The target is PqqD, the pyrroloquinoline quinone biosynthesis peptide chaperone from an unclassified Caballeronia.

Target sequence: MNIPMARARPRLRAPFRIEWDAYRRTVAIVHPLGRAELNRSAGEILSLCDGTRALDDIIDALEARFHATGLAADVSRFIDEARSRGWLD

Starting minibinder sequence: MSEEELSRRIKEELRRLLERIPELRRRVDEAERRAPPEKRPLIEEVKRRLDEAERYSRAARRSPELRRQFAATGYTIPGVIREFEELVERIEE

Structure prediction before any mutation:
Amino acid sequence: MNIPMARARPRLRAPFRIEWDAYRRTVAIVHPLGRAELNRSAGEILSLCDGTRALDDIIDALEARFHATGLAADVSRFIDEARSRGWLD
Amino acid sequence: MSEEELSRRIKEELRRLLERIPELRRRVDEAERRAPPEKRPLIEEVKRRLDEAERYSRAARRSPELRRQFAATGYTIPGVIREFEELVERIEE
């Protein structure tokens, strides 16, 4: 399968952004015309999708930050879902 | 529906949103005059979102690429209008 190199480093598609609200303890993916609340894990993953990290690097960063292992399948599945929703390039 | 048809439909729906925004702003302004202080953050948020929506909608009416990107989100313009109406109603409560 020939996947373009740009997709090897997930990047949040403009004009989407991630908003963290420390007071309400919520996170959302925000578009100028709307927003959808995310669970914390989704927000953490998407915040690393800035086009500078390969998928493995995203997984490594999350495992280090949360002192966890075995996140690869969940993160990969989420990235695929986010692409299908048009959130990522 | 073809990609061209969807783009034209979104362009027309964006026109309707742009026509609705001034009315929503008037309601926000009127509600602000009566609002207790604890509603101030919600009022400012809604004003900011209306400004953003206006700027984006004008750009997207001129850009088939932005309309294509919007179509991929799964959002609908009628749904967007309904959500803004609900936010304004919360201010008016």

All structures and binding changes here are computed predictions, not laboratory observations.

The first design changes P to G at position 36, a binder loop site with no lasting target contact. Would the complex be more or less stable? About equally stable, the prediction says. Glycine makes no lasting contact either, so its flexibility probably matters little. The starting design remains the running best.

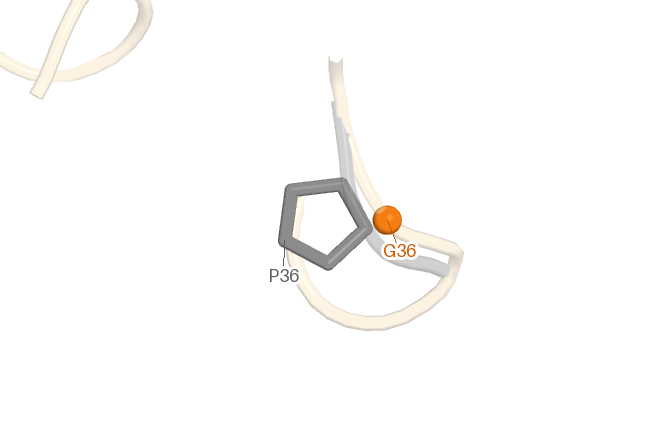
P to G at position 36, with the old side chain gray, the new orange, and no target residue (blue elsewhere) near enough to draw. Dashes in these pictures mark polar contacts in a single prediction; only those that persist from model to model count as bonds in the text.

Binder T73 rests on target F16, and binder Y75 on target H31. Do T to S at position 73 and Y to E at position 75 leave binding better or worse than the running best? Far worse, as predicted, with no reliable bound arrangement. Replacing a ring with a charge may spoil the packing, though the edits are not separated.

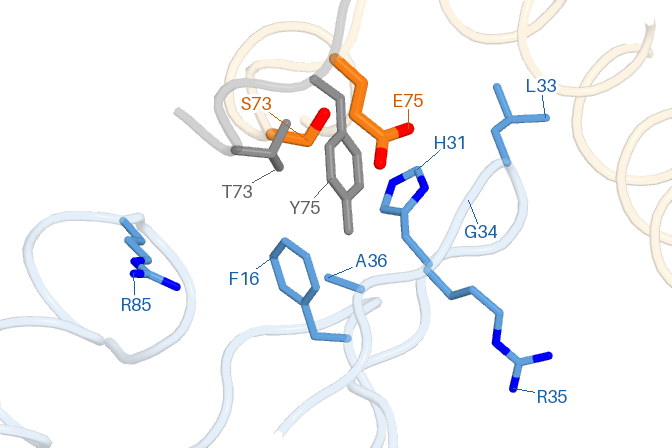
T to S at position 73 and Y to E at position 75, near target F16 and H31.

Binder R49 lies against the like-charged target R35, while binder Q69 grazes target R13, A14 and P15. With R to F at position 49 and Q to Y at position 69, is the design at least as good as the running best? No, it is predicted to fall far short. Its placement is uncertain, so contacts cannot show which ring is unwelcome.

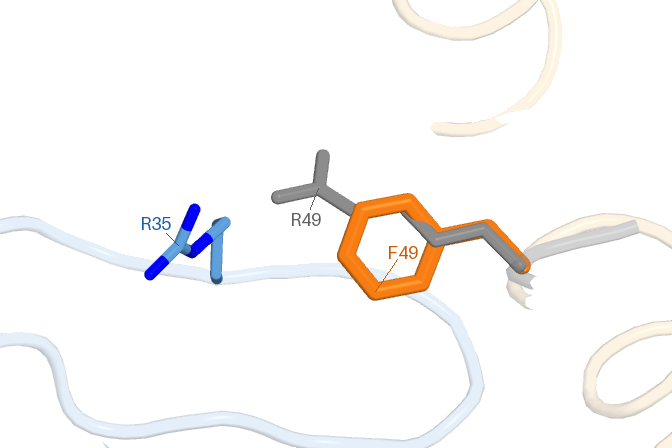
R to F at position 49, beside target R35.

Binder A53, in helix 2, brushes target P32 and L33, and binder F70, in helix 3, presses on target H31 and L33. Do A to R at position 53 and F to Y at position 70 improve binding? No, they bring a large predicted regression and no dependable docking. Arginine may crowd the target loop, but this pair alone cannot establish that.

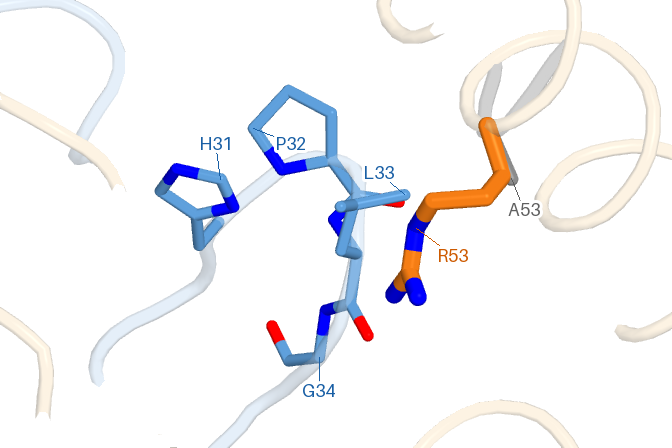
A to R at position 53, by target H31 through G34.

Binder E52 forms a salt bridge with target R17, and binder Q69 skims target R13 through P15. Would E to V at position 52 with Q to Y at position 69 be a gain or a loss? A large computed loss, leaving the bound geometry unresolved. Valine cannot keep the salt bridge, although the tyrosine, shared with an earlier losing design, could also be responsible.

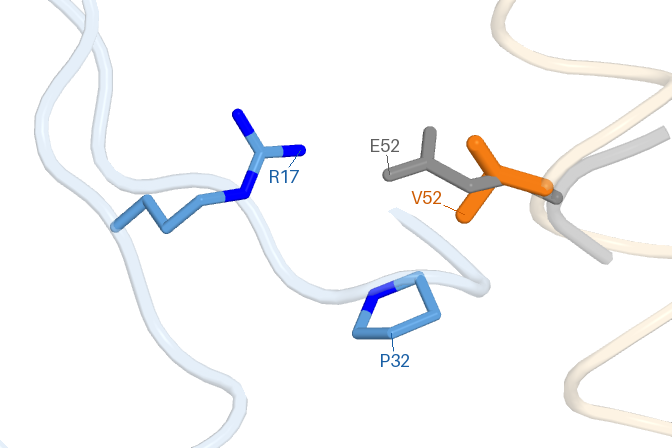
E to V at position 52, with target R17 and P32.

Binder A53 and S57 both lightly touch target L33, and the alanine also reaches target P32. Do A to V at position 53 and S to W at position 57 leave binding unchanged? No, predicted binding drops sharply, and no convincing complex emerges. This face of helix 2 probably lacks room for the added bulk.

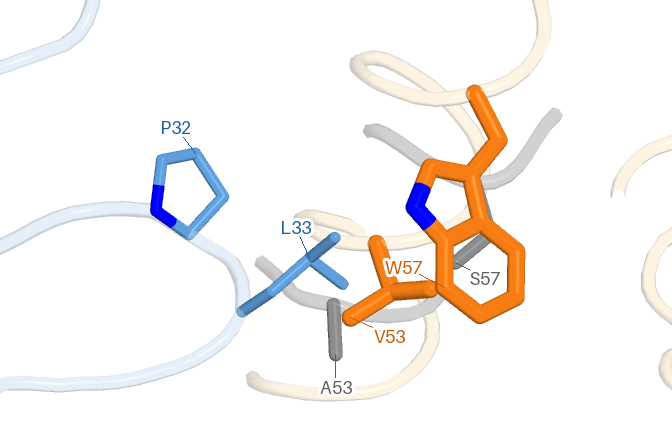
A to V at position 53 and S to W at position 57, facing target P32 and L33.

Binder Y56 covers target H31, P32 and L33, and binder Y75 meets the same histidine. With Y to Q at position 56 and Y to H at position 75, would the complex be more or less stable? Much less stable in the prediction, with no settled placement. Smaller, more polar side chains may cover this patch poorly.

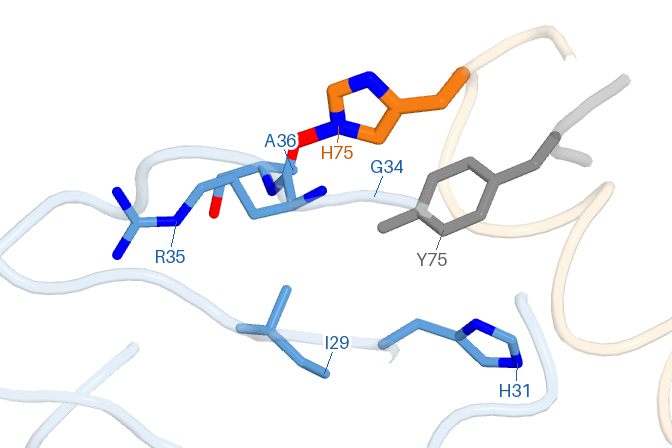
Y to H at position 75, near target H31, G34 and R35.

Binder A72 grazes target R13, R85 and G86, while binder Y75 leans on target H31. Is binding better or worse after A to R at position 72 and Y to P at position 75? Predicted binding is worse. The proline contacts target H31 and L33, and binder T73 reaches target G86, but the arginine sits near target R13, where repulsion may contribute.

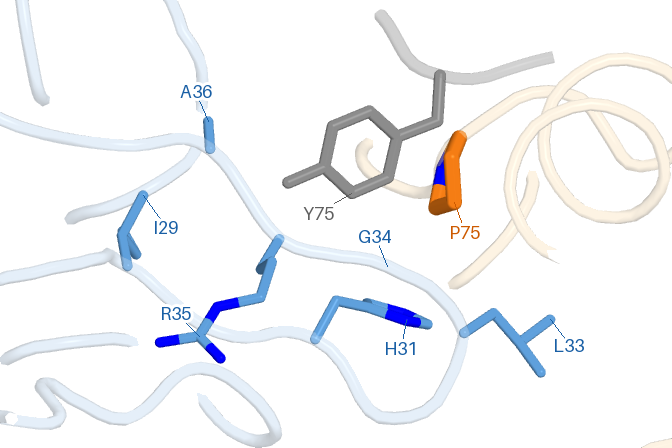
Y to P at position 75, with target H31 and L33.

Binder Y56 and F70 share target H31 and L33, with the tyrosine also on target P32. Does a design with Y to F at position 56 and F to K at position 70 at least match the running best? No, its computed binding falls short. F56 keeps its partners and binder Y75 gains target R35, but K70 holds only target L33. Losing the ring at position 70 is a plausible cause.

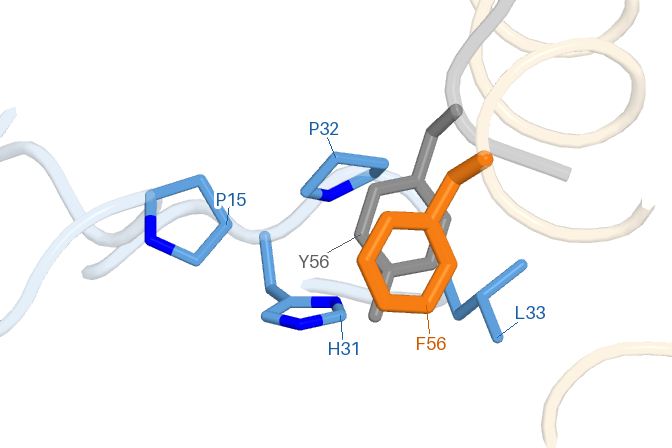
Y to F at position 56, against target P15, H31, P32 and L33.

Is Y to D at position 75, which removes the binder loop's ring from target H31, an improvement? No, it is a predicted regression. Aspartate hydrogen bonds to that histidine, but binder Y56 loses its packing there. The polar bond apparently does not repay the lost nonpolar contact.

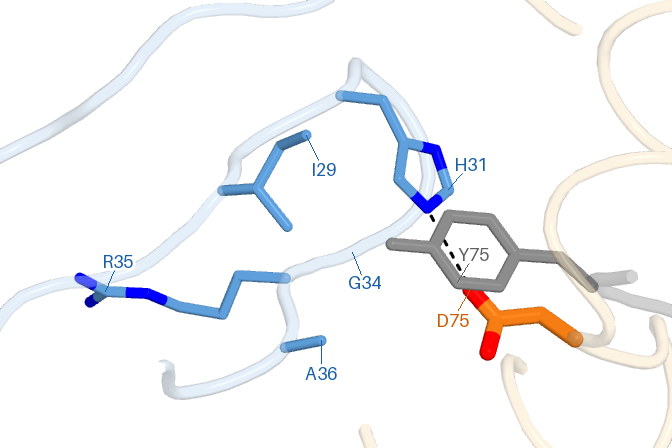
Y to D at position 75, near target H31, G34 and R35.

Binder F70 sits against target H31 and L33. Would F to Y at position 70 alone be a gain or a loss? A predicted gain, and this design becomes the running best. The ring keeps its partners and adds a hydrogen bond to the backbone of target L33, the likely benefit of the hydroxyl. Binder Y75 and E83 now lie against target R35, while binder E45 loses its salt bridge there and nears the like-charged target E19. The result points to binder R53 as the problem in the earlier pairing.

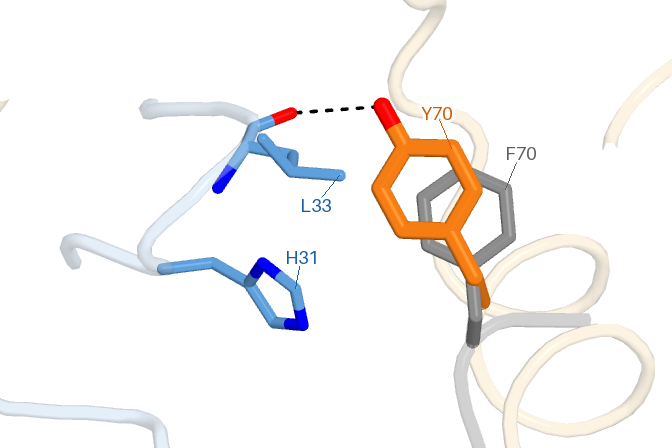
F to Y at position 70, beside target H31 and L33.

With Y70 carried forward, binder R49 still sits near the positive target R35. Does R to G at position 49 leave binding unchanged? Yes, predicted binding is about the same, and the edit is not kept. Glycine has no lasting contact, and binder E83 loses its packing and salt bridge with target R35, perhaps offsetting any relief from repulsion.

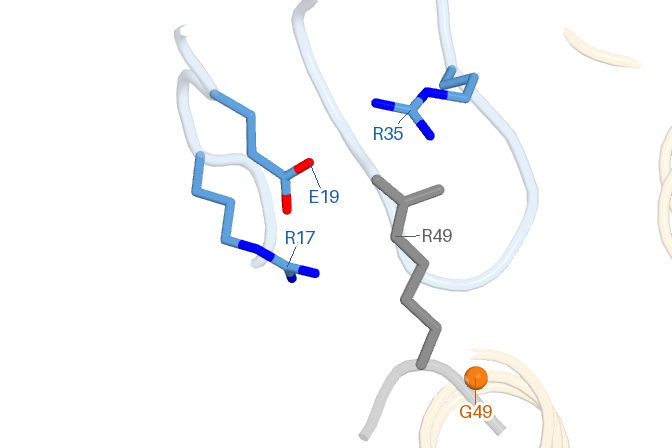
R to G at position 49, with target R17, E19 and R35.

Binder A53 only just reaches target P32 and L33. If A to F at position 53 goes in, is the complex more or less stable? Less stable, as modelled. The ring settles on both residues, and binder Q69 gains contact with target R13 and a hydrogen bond to the backbone of target A14. However, binder E83 lets go of target R35, suggesting that the bulk shifts the binder.

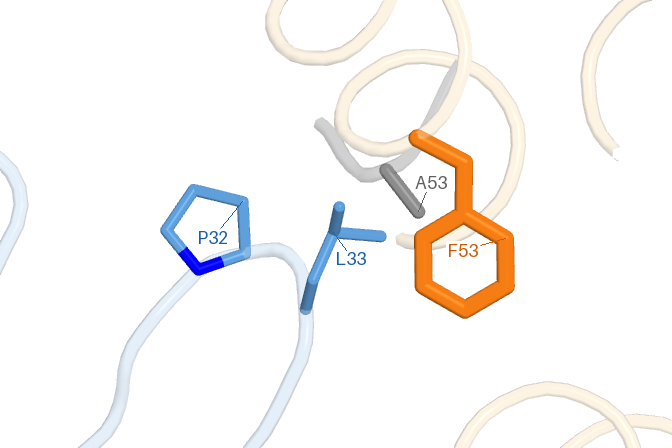
A to F at position 53, facing target P32 and L33.

Binder T73 touches target F16, and binder Y75 now spans target F16, H31, G34 and R35. With T to S at position 73 and Y to L at position 75, does the design bind the target better or worse than the running best? Better, by prediction, and both edits are carried forward. Serine stays on target F16 and adds backbone hydrogen bonds with target R85 and W87, while leucine keeps target H31, G34 and R35. Binder Y56 gains a hydrogen bond to target H31, and binder E52 and A72 meet target P32 and R85, respectively. Smaller side chains may allow closer seating, with leucine preserving a nonpolar surface that the earlier glutamate lacks.

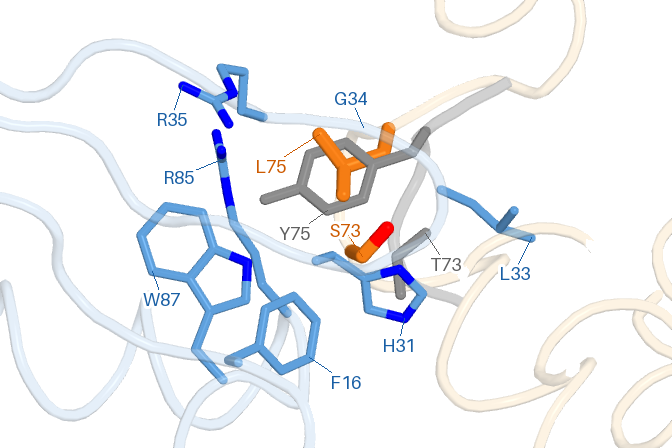
T to S at position 73 and Y to L at position 75, among target F16, H31, R85 and W87.

Binder A72 now rests on target R85, and binder L75 on target H31, G34 and R35. With A to R at position 72 and L to D at position 75, does the design clear the bar set by the running best? No, it is predicted to miss widely, with no trustworthy placement. Aspartate is a likely contributor, since it also loses on its own in the starting design.

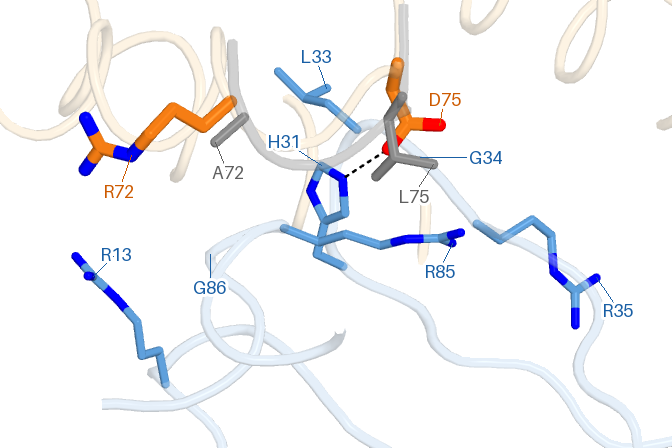
A to R at position 72 and L to D at position 75, near target R13, H31, R35 and R85.

Binder A53 still skims target P32 and L33. With binder S73 and L75 present, is A to F at position 53 an improvement? No, the computed regression is large. The ring and binder L14 contact target L33, and binder L75 reaches target A36, but binder Y56 loses its hydrogen bond to target H31. Bulk again seems to disturb the surrounding fit.

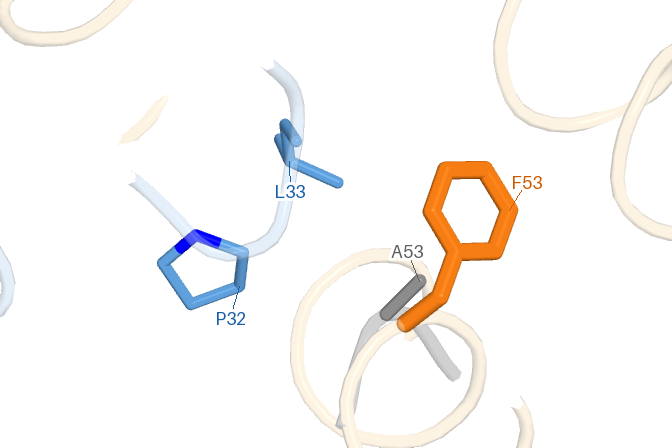
A to F at position 53, beside target P32 and L33.

Would A to H at position 53, replacing the same light contact with target P32 and L33, be a gain or a loss? A large predicted loss, without a credible bound arrangement. A smaller, more polar ring also fares badly, which suggests that space is the constraint.

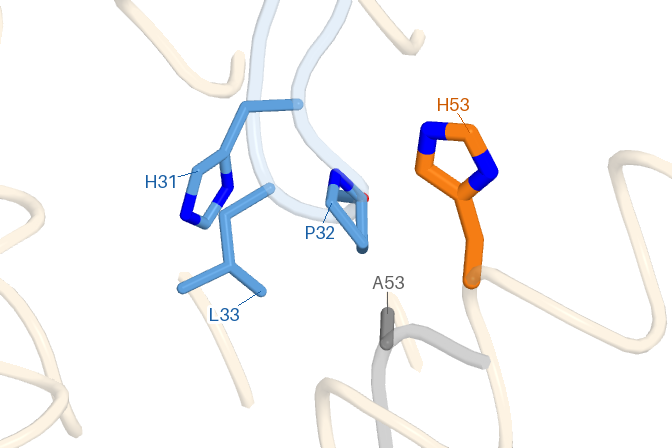
A to H at position 53, by target H31, P32 and L33.

Binder P36 has no lasting target contact, while binder A72 lies against target R85. Do P to G at position 36 and A to K at position 72 leave binding unchanged? No, predicted binding goes up, and both enter the running best. Glycine stays out of the interface and lysine keeps the same partner, so contacts do not explain the gain. Lysine's longer chain is the likelier source, given the earlier neutral glycine edit, but it is not tested alone.

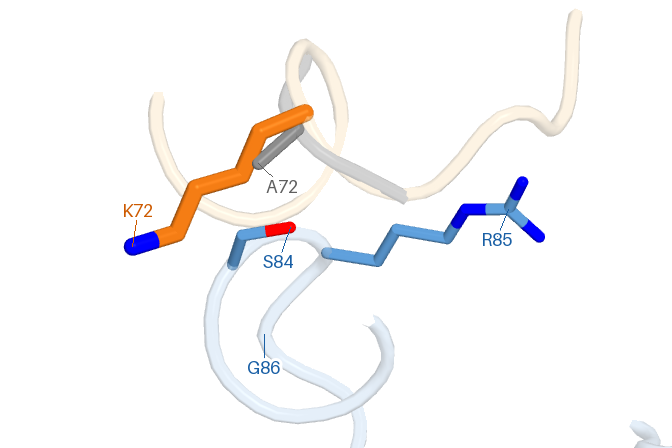
A to K at position 72, with target S84, R85 and G86.

Neither binder R25, in helix 1, nor binder I81, in helix 4, consistently touches the target. With R to K at position 25 and I to R at position 81, would the complex be more or less stable? About equally stable, as computed, so neither is kept. Binder Q69 gains contact with target R13, but both edited residues stay off the interface, which probably explains the tie.

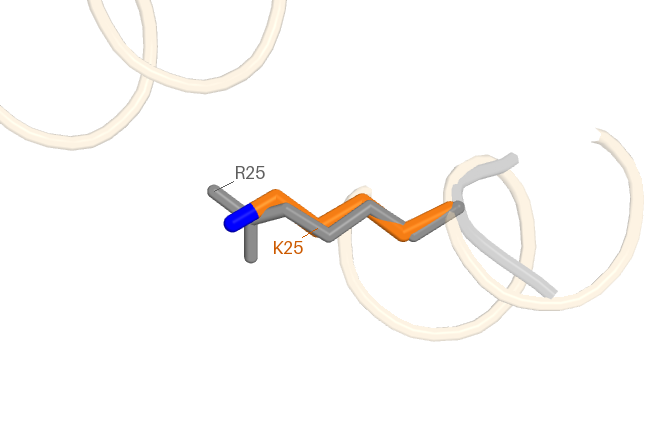
R to K at position 25, with no target residue near enough to draw.

The best design overall carries G36, Y70, K72, S73 and L75, and is predicted to bind far better than the start, with a confidently modelled interface.

Final sequence: MSEEELSRRIKEELRRLLERIPELRRRVDEAERRAGPEKRPLIEEVKRRLDEAERYSRAARRSPELRRQYAKSGLTIPGVIREFEELVERIEE

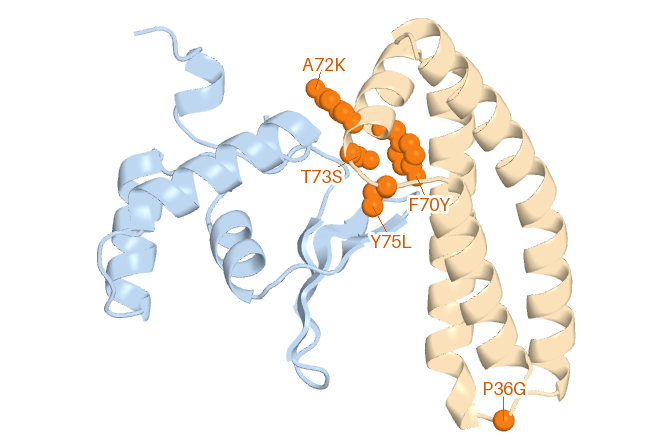
The final complex, with the target pale blue, the binder pale orange and side chains that differ from the start as orange spheres.

The predictions favor a binder that surrounds target H31 through R35 with aromatic and nonpolar side chains. Binder tyrosines at 56 and 70 combine packing with hydrogen bonds, to target H31 and the backbone of target L33 respectively. Leucine at 75 and valine at 80 extend that cover, and glutamate at 83 pairs with target R35. Alongside, a small serine at 73 fits against target F16 and W87, and lysine at 72 lies on target R85, though each is favored only as part of a paired edit.

The predictions disfavor enlarging binder A53, putting an acid at 75, and paired edits that remove the ring at 56 or 70 or place arginine at 72. Binder positions 25, 36 and 81 appear tolerant of the edits tried, as does 49 of glycine. Added contacts seem to help only when they preserve the fit around target H31 and L33.